Researcher: The target is an acyl carrier protein from an unclassified Ottowia.

Target sequence: MTSPVAHELLRLAQRFFKIDQAAIQPDTPLNAVGDSLDMVDFLADVEAEFGIAISDADLADARSVGDLATVVERLCAEKQAKAGAKVAS

Starting minibinder: PSEAEEMRRRLKEELEMLEIMVESPSPEFYEDVDKLLREIEEAEDPEELYKRVERFIEFVKKSQ

The predicted pose of the binder on its target:
């Protein structure tokens, strides 16, 4: 719940949607945060901030803010593992 | 027609099809589509909008 990625994601969401962090909780539905195009823009900001690409399959599993944080954490871990493997080779 | 003009046409068609699919569209939906259509017309490289348009369509479908 308090991972660095989750904290940063919540911080971005608060700034982007102008919502108090206390109003955003792990079980807050993503469609309650903003409309469809706002979410597209927010996800583009998230991808740029973390240097990741979020796929449609990733989003199918993500229904809440907490779900999105988990997706972002996983993608960041995959990116770091790939970068580490490349250095070790 | 250039590849950019083909991409504009394809993205516009996708949004037009979405408008047909959506039942009881909200005012926000129409505003969003209008914004995307303007972006498609204004973009130097509309291929950059492909992911944005596709993702918008997916979110609209999820909201039905």
């Amino acid at each position: 719940m308090t991972s660095p990625v989750a904290h940063e994601l919540l911080r971005l969401a608060q700034r982007f949607f102008k919502i108090d962090q206390a109003a955003i909780q792990p079980d807050t539905p993503l469609n309650a945060v903003g409309d469809s195009l706002d979410m597209v823009d927010f996800l583009a900001d998230v991808e740029a901030e973390f240097g990741i690409a979020i796929s449609d399959a990733d989003l199918a599993d993500a229904r809440s803010v907490g779900d999105l944080a988990t997706v972002v954490e996983r993608l960041c871990a995959e990116k770091q593992a790939k970068a580490g493997a490349k250095v070790a080779s | 027609p250039s590849e950019a003009e083909e991409m504009r046409r394809r993205l516009k068609e996708e949004l037009e099809m979405l408008e047909i699919m959506v039942e009881s569209p909200s005012p926000e939906f129409y505003e969003d589509v209008d914004k995307l259509l303007r972006e498609i017309e204004e973009a130097e490289d509309p291929e950059e909008l492909y992911k944005r348009v596709e993702r918008f369509i997916e979110f609209v479908k999820k909201s039905q």

Modeller: Every structure and outcome here is a computed prediction, plausible but not verified by measurement.

Researcher: The first round changes the binder's Glu54 to Met, Phe56 to Tyr and Phe59 to Leu. Is that an upgrade over the start?

Modeller: Yes, a predicted upgrade, and it becomes the current lead. All three sit in helix 3. Position 54 makes no steady contact either way, and Tyr56 keeps phenylalanine's place against target Ser36 and Leu37. Phe59 lies across target Ser36, Met39, Val40 and Leu43, whereas leucine keeps only Met39. Binder Lys62 also gains a hydrogen bond to the backbone of target Ala62. The smaller leucine may let the helix settle better, but no substitution can take sole credit.

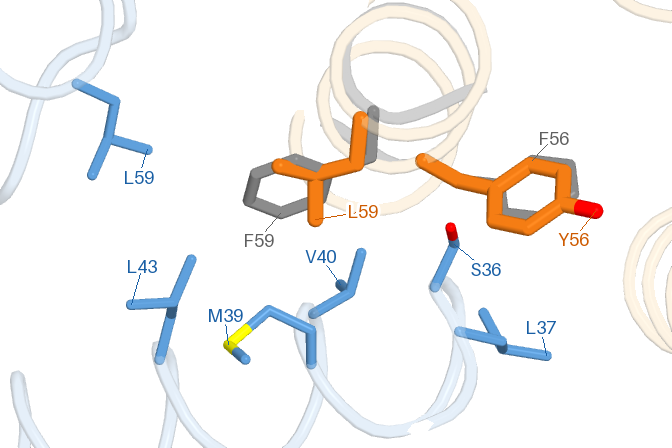
Phe59 to Leu and Phe56 to Tyr, with old side chains gray, new ones orange, and target residues including Ser36, Leu37 and Met39 blue. The close-ups each come from a single predicted structure, whose polar contacts are dashed; the text goes by what most predictions agree on, which may be fewer bonds.

Researcher: Tag the Leu36 to Pro variant: better, worse or tie.

Modeller: Far worse, by prediction. Leu36, in binder helix 2, rests against target Leu37, and with proline the binder has no reliable placement. Proline lacks the backbone NH that a helix needs, so it probably distorts the helix besides removing a hydrophobic contact.

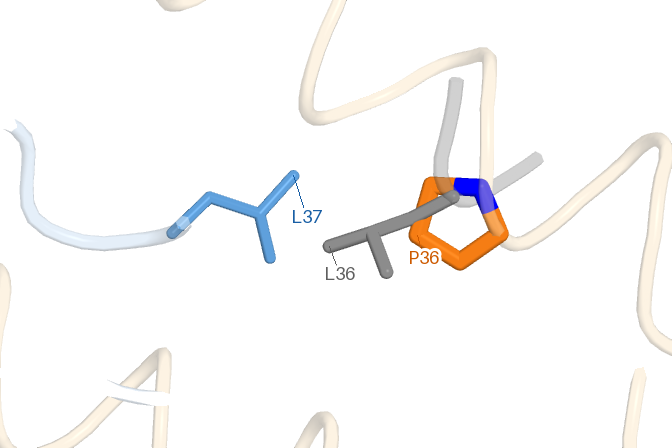
Leu36 to Pro, overlaid on the earlier pose beside target Leu37.

Researcher: Were the binder to carry Asp32 to Lys, Leu36 to Ile and Ser63 to Tyr, how would it fare?

Modeller: Likely far worse than the current lead. There, Asp32 and Leu36 both touch target Leu37, Asp32 sits near the similarly charged target Asp35, and Ser63 grazes target Asn31. Lysine might seem a better neighbour for Asp35, yet the variant finds no convincing docking position. Disturbed packing around Leu37 is one possible cause.

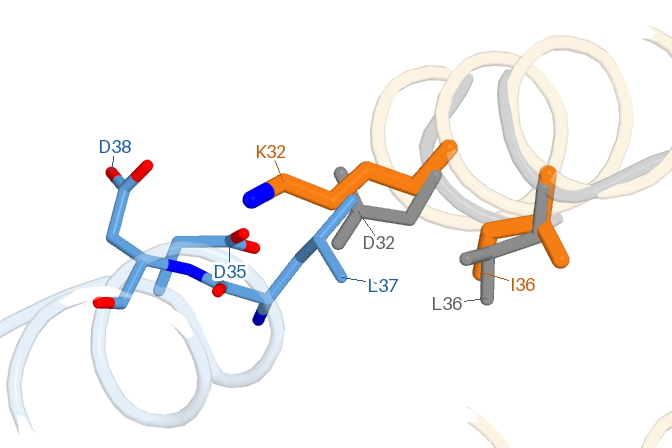
Asp32 to Lys and Leu36 to Ile, overlaid on the earlier pose near target Asp35, Leu37 and Asp38.

Researcher: Do Lys51 to Gln, Arg55 to Pro and Lys62 to Arg improve binding, or are they a liability?

Modeller: Together they are a severe predicted liability. In the current lead, Lys51 forms a salt bridge with target Glu47, and Lys62 hydrogen-bonds to the target backbone. Arg55 pairs with target Glu47 and Asp56, leans on Val40 and Leu59, and bonds to the Ile54 backbone. The variant's placement is uncertain, and proline within helix 3 is the likeliest culprit.

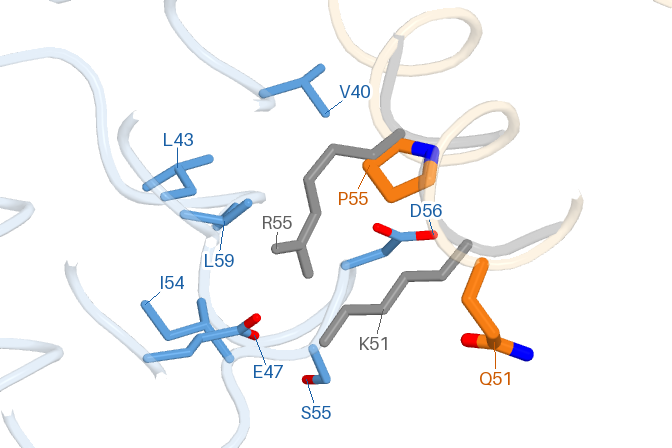
Arg55 to Pro and Lys51 to Gln, overlaid on the earlier pose near target Val40, Glu47 and Asp56.

Researcher: Where does Glu28 to Ile with Asp32 to Trp land relative to the current lead?

Modeller: Far below it in the predictions. Both helix 2 acids lie near target Asp35, and Asp32 also touches target Leu37. Replacing them should ease repulsion, but no dependable arrangement emerges. Bulky hydrophobic groups may suit this charged patch poorly.

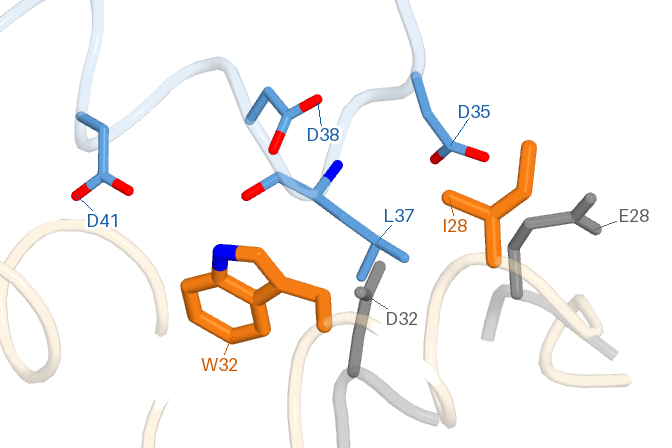
Asp32 to Trp and Glu28 to Ile near target Asp35, Leu37, Asp38 and Asp41.

Researcher: Arg55 to Thr would impair recognition of the target. True?

Modeller: Not true; recognition is predicted to improve, and this becomes the current lead. Threonine gives up arginine's salt bridges and other contacts, keeping only target Val40. Meanwhile binder Lys51 takes over the hydrogen bond to the target's Ile54 backbone, and binder Lys62 bonds to the backbone of target Ala60 and settles against Ala62. A compact residue here may let its neighbours fit more closely.

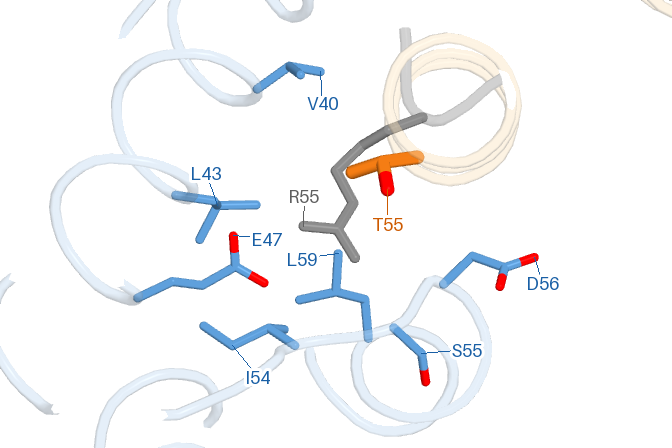
Arg55 to Thr among target Val40, Glu47, Ile54 and Asp56.

Researcher: Are Glu28 to Arg, Lys51 to Glu and Glu58 to Asp an upgrade?

Modeller: No, a steep predicted downgrade. In the current lead, Glu28 skims target Asp35, Lys51 holds target Glu47 and the Ile54 backbone, and Glu58 lies against target Asp56. The variant cannot be placed with confidence. Reversing the charge at 51 plausibly turns attraction to Glu47 into repulsion, though the other substitutions may contribute.

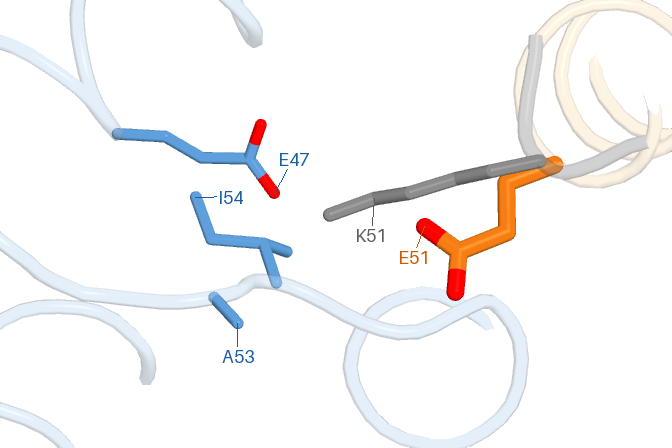
Lys51 to Glu beside target Glu47, Ala53 and Ile54.

Researcher: Better, worse or tie for Arg52 to Glu with Lys62 to Tyr?

Modeller: Much worse, as modelled. Arg52 forms a salt bridge with target Asp41, while glutamate touches Val40 but sets a negative charge beside that acid. Tyr62 rests on target Ala60 and Arg63 and keeps the backbone bond to Ala60, losing those to target Leu59 and Ala62. Binder Glu58 also leaves target Asp56. Both repulsion and lost hydrogen bonds could be responsible.

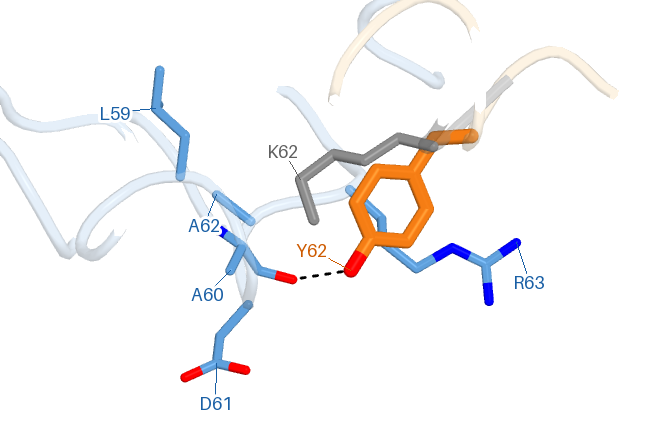
Lys62 to Tyr beside target Leu59 through Arg63.

Researcher: How would the binder fare with Val60 to Ser?

Modeller: Likely on par with the current lead, so valine stays. Either side chain only brushes target Ser36, suggesting that this helix 3 position contributes little to the interface.

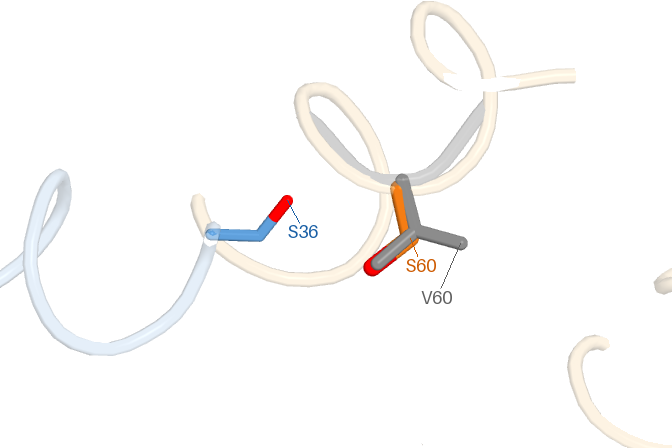
Val60 to Ser near target Ser36.

Researcher: Do Asp32 to Ser and Leu59 to Gly help binding, or are they a liability?

Modeller: They are expected to be a major liability. Binder Asp32 and Leu59 contact target Leu37 and Met39 respectively, and without them no clear binding arrangement appears. Glycine leaves no side chain to meet Met39 and tends to loosen helices, which may explain part of the loss.

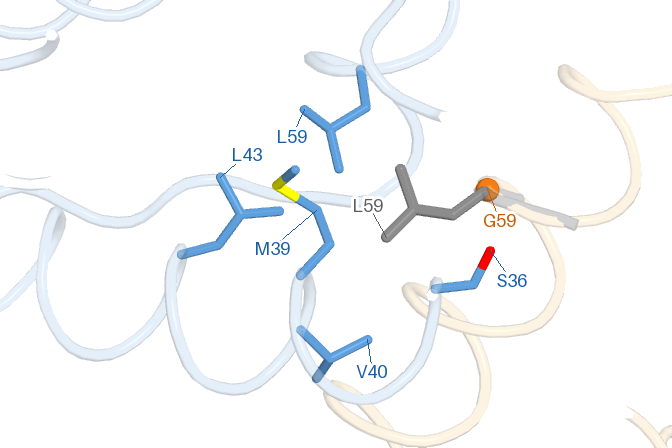
Binder Leu59 to Gly, overlaid on the earlier pose near target Ser36, Met39, Val40 and Leu43.

Researcher: Where does Lys62 to Gln land?

Modeller: Above the current lead in the predictions, and it takes over. Near the end of helix 3, lysine hydrogen-bonds to the backbone of target Leu59, Ala60 and Ala62, and rests on Ala62. Glutamine keeps only the bond to target Leu59, so the contacts don't explain the gain. A neutral amide may simply cost less to shield from water.

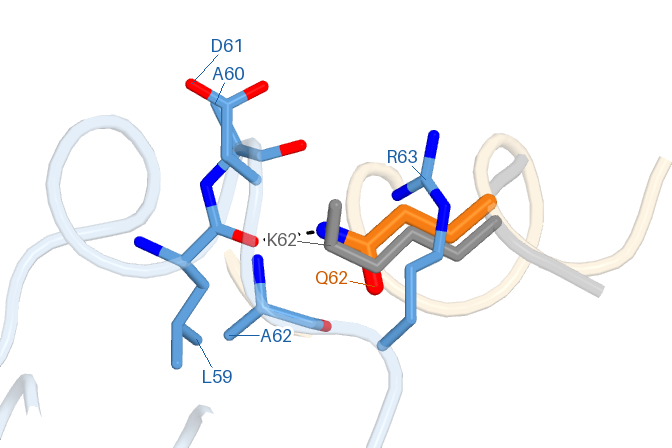
Lys62 to Gln beside target Leu59, Ala60 and Ala62.

Researcher: Pro27 to Arg would impair recognition. True?

Modeller: Not true; predicted recognition stays steady, and the substitution is not kept. Neither residue at this helix 2 position makes lasting contact with the target. Binder Glu58 picks up a contact with target Ala60, without evident benefit.

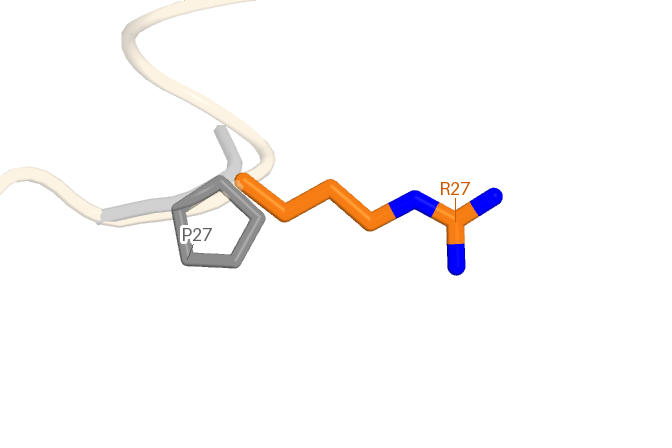
Pro27 to Arg, with no target residue close enough to draw.

Researcher: Is Glu31 to Arg with Glu58 to Leu an upgrade?

Modeller: Yes, a computed upgrade, and both enter the current lead. Position 31, in helix 2, has no steady target contact before or after. Glu58 presses a negative charge against target Asp56, whereas leucine keeps that contact without the charge and also reaches target Leu59. That seems the more direct explanation, although Arg31 could help by making the binder less negative toward an acidic target.

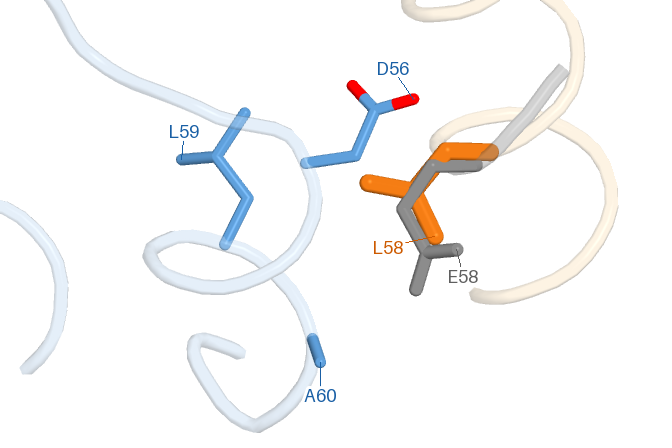
Glu58 to Leu against target Asp56, Leu59 and Ala60.

Researcher: Tag Tyr56 to Leu with Leu58 to Lys: better, worse or tie.

Modeller: Worse, by a wide predicted margin. Tyr56 covers target Ser36 and Leu37, and Leu58 covers target Asp56 and Leu59. With both replaced, the binder has no trustworthy placement. Lysine could in principle pair with Asp56, but that apparently cannot make up for the aromatic ring and hydrophobic packing given up.

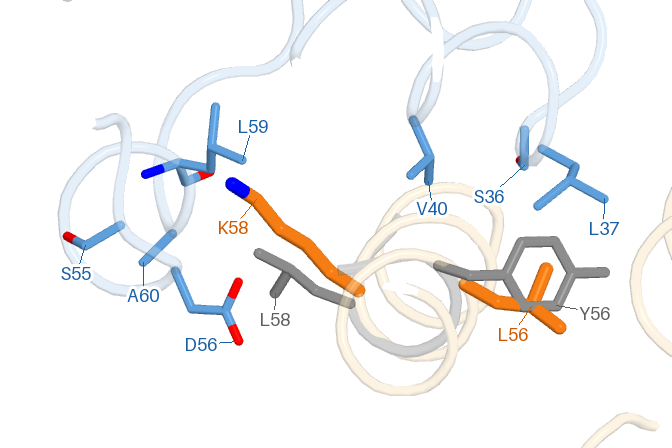
Tyr56 to Leu and Leu58 to Lys, overlaid on the earlier pose near target Ser36, Leu37, Asp56 and Leu59.

Researcher: Were the binder to carry Met54 to Gln, Tyr56 to Phe and Leu58 to Glu, how would it do?

Modeller: Likely worse than the current lead. Position 54 only grazes target Asp56 either way, and Phe56 retains target Ser36 and Leu37. Glu58 touches target Ala60 instead of Asp56 and Leu59, and binder Arg52 loses its contact with target Val40. The returning acid at 58 is a reasonable suspect, though it is not isolated.

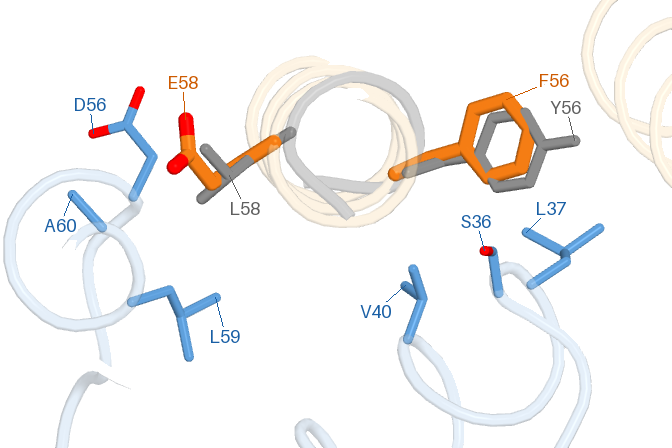
Tyr56 to Phe and Leu58 to Glu near target Ser36, Leu37, Asp56 and Ala60.

Researcher: Do Lys51 to Phe and Leu59 to Val improve binding or hinder it?

Modeller: They are predicted to hinder it badly. Phenylalanine can form neither lysine's salt bridge to target Glu47 nor its hydrogen bond to the Ile54 backbone, and it hardly reaches either residue. The shorter Val59 meets target Ser36 instead of Met39. Either loss could matter.

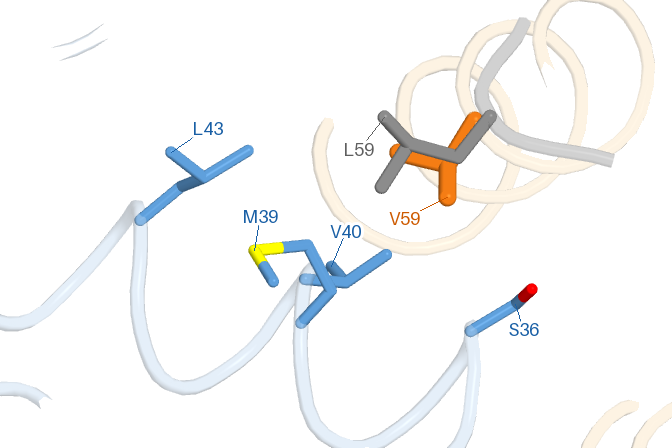
Binder Leu59 to Val near target Ser36, Met39, Val40 and Leu43.

Researcher: Where does binder Leu59 to Tyr land on its own?

Modeller: Far below the current lead, as modelled. Tyrosine keeps target Met39 and adds Leu30 and Leu43, but binder Leu58 loses target Asp56. The larger ring may shift the helix or put its hydroxyl in hydrophobic surroundings, so touching more residues need not mean a better fit.

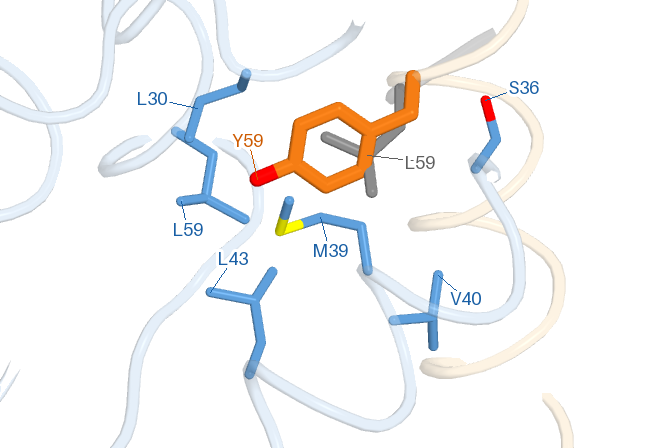
Binder Leu59 to Tyr among target Leu30, Met39 and Leu43.

Researcher: Which design is best overall?

Modeller: The one combining Glu31 to Arg, Glu54 to Met, Arg55 to Thr, Phe56 to Tyr, Glu58 to Leu, Phe59 to Leu and Lys62 to Gln. It is predicted to be far better than the start, with a confidently modelled interface.

Final sequence: PSEAEEMRRRLKEELEMLEIMVESPSPEFYRDVDKLLREIEEAEDPEELYKRVMTYILLVKQSQ

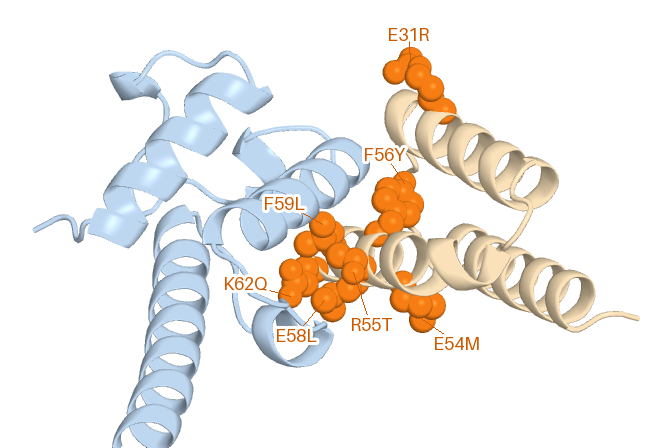
The final complex, with the target pale blue, the binder pale orange and side chains that differ from the start as orange spheres.

Researcher: What does this target want from a binder?

Modeller: The predictions favor an interface carried by binder helix 3, with Lys51 and Arg52 offering positive charges to target Glu47 and Asp41. Further along, they favor uncharged side chains: compact Thr55 against target Val40 and hydrogen-bonded to Asp56, an aromatic residue at 56 over target Ser36 and Leu37, leucine at 58 against target Asp56 and Leu59, and leucine at 59 against target Met39. Gln62 supplies an amide for the backbone of target Leu59 and Ala60, while Asp32 and Leu36 in helix 2 cover target Leu37.

The predictions disfavor proline within the contacting helices, acids at binder positions 51, 52 and 58, and side chains much larger or smaller than leucine at 59. Every variant replacing Asp32 also fares badly, despite its acidic neighbour. Single substitutions support the choices at 36, 55, 59 and 62, while the other preferences are inferred from combined changes.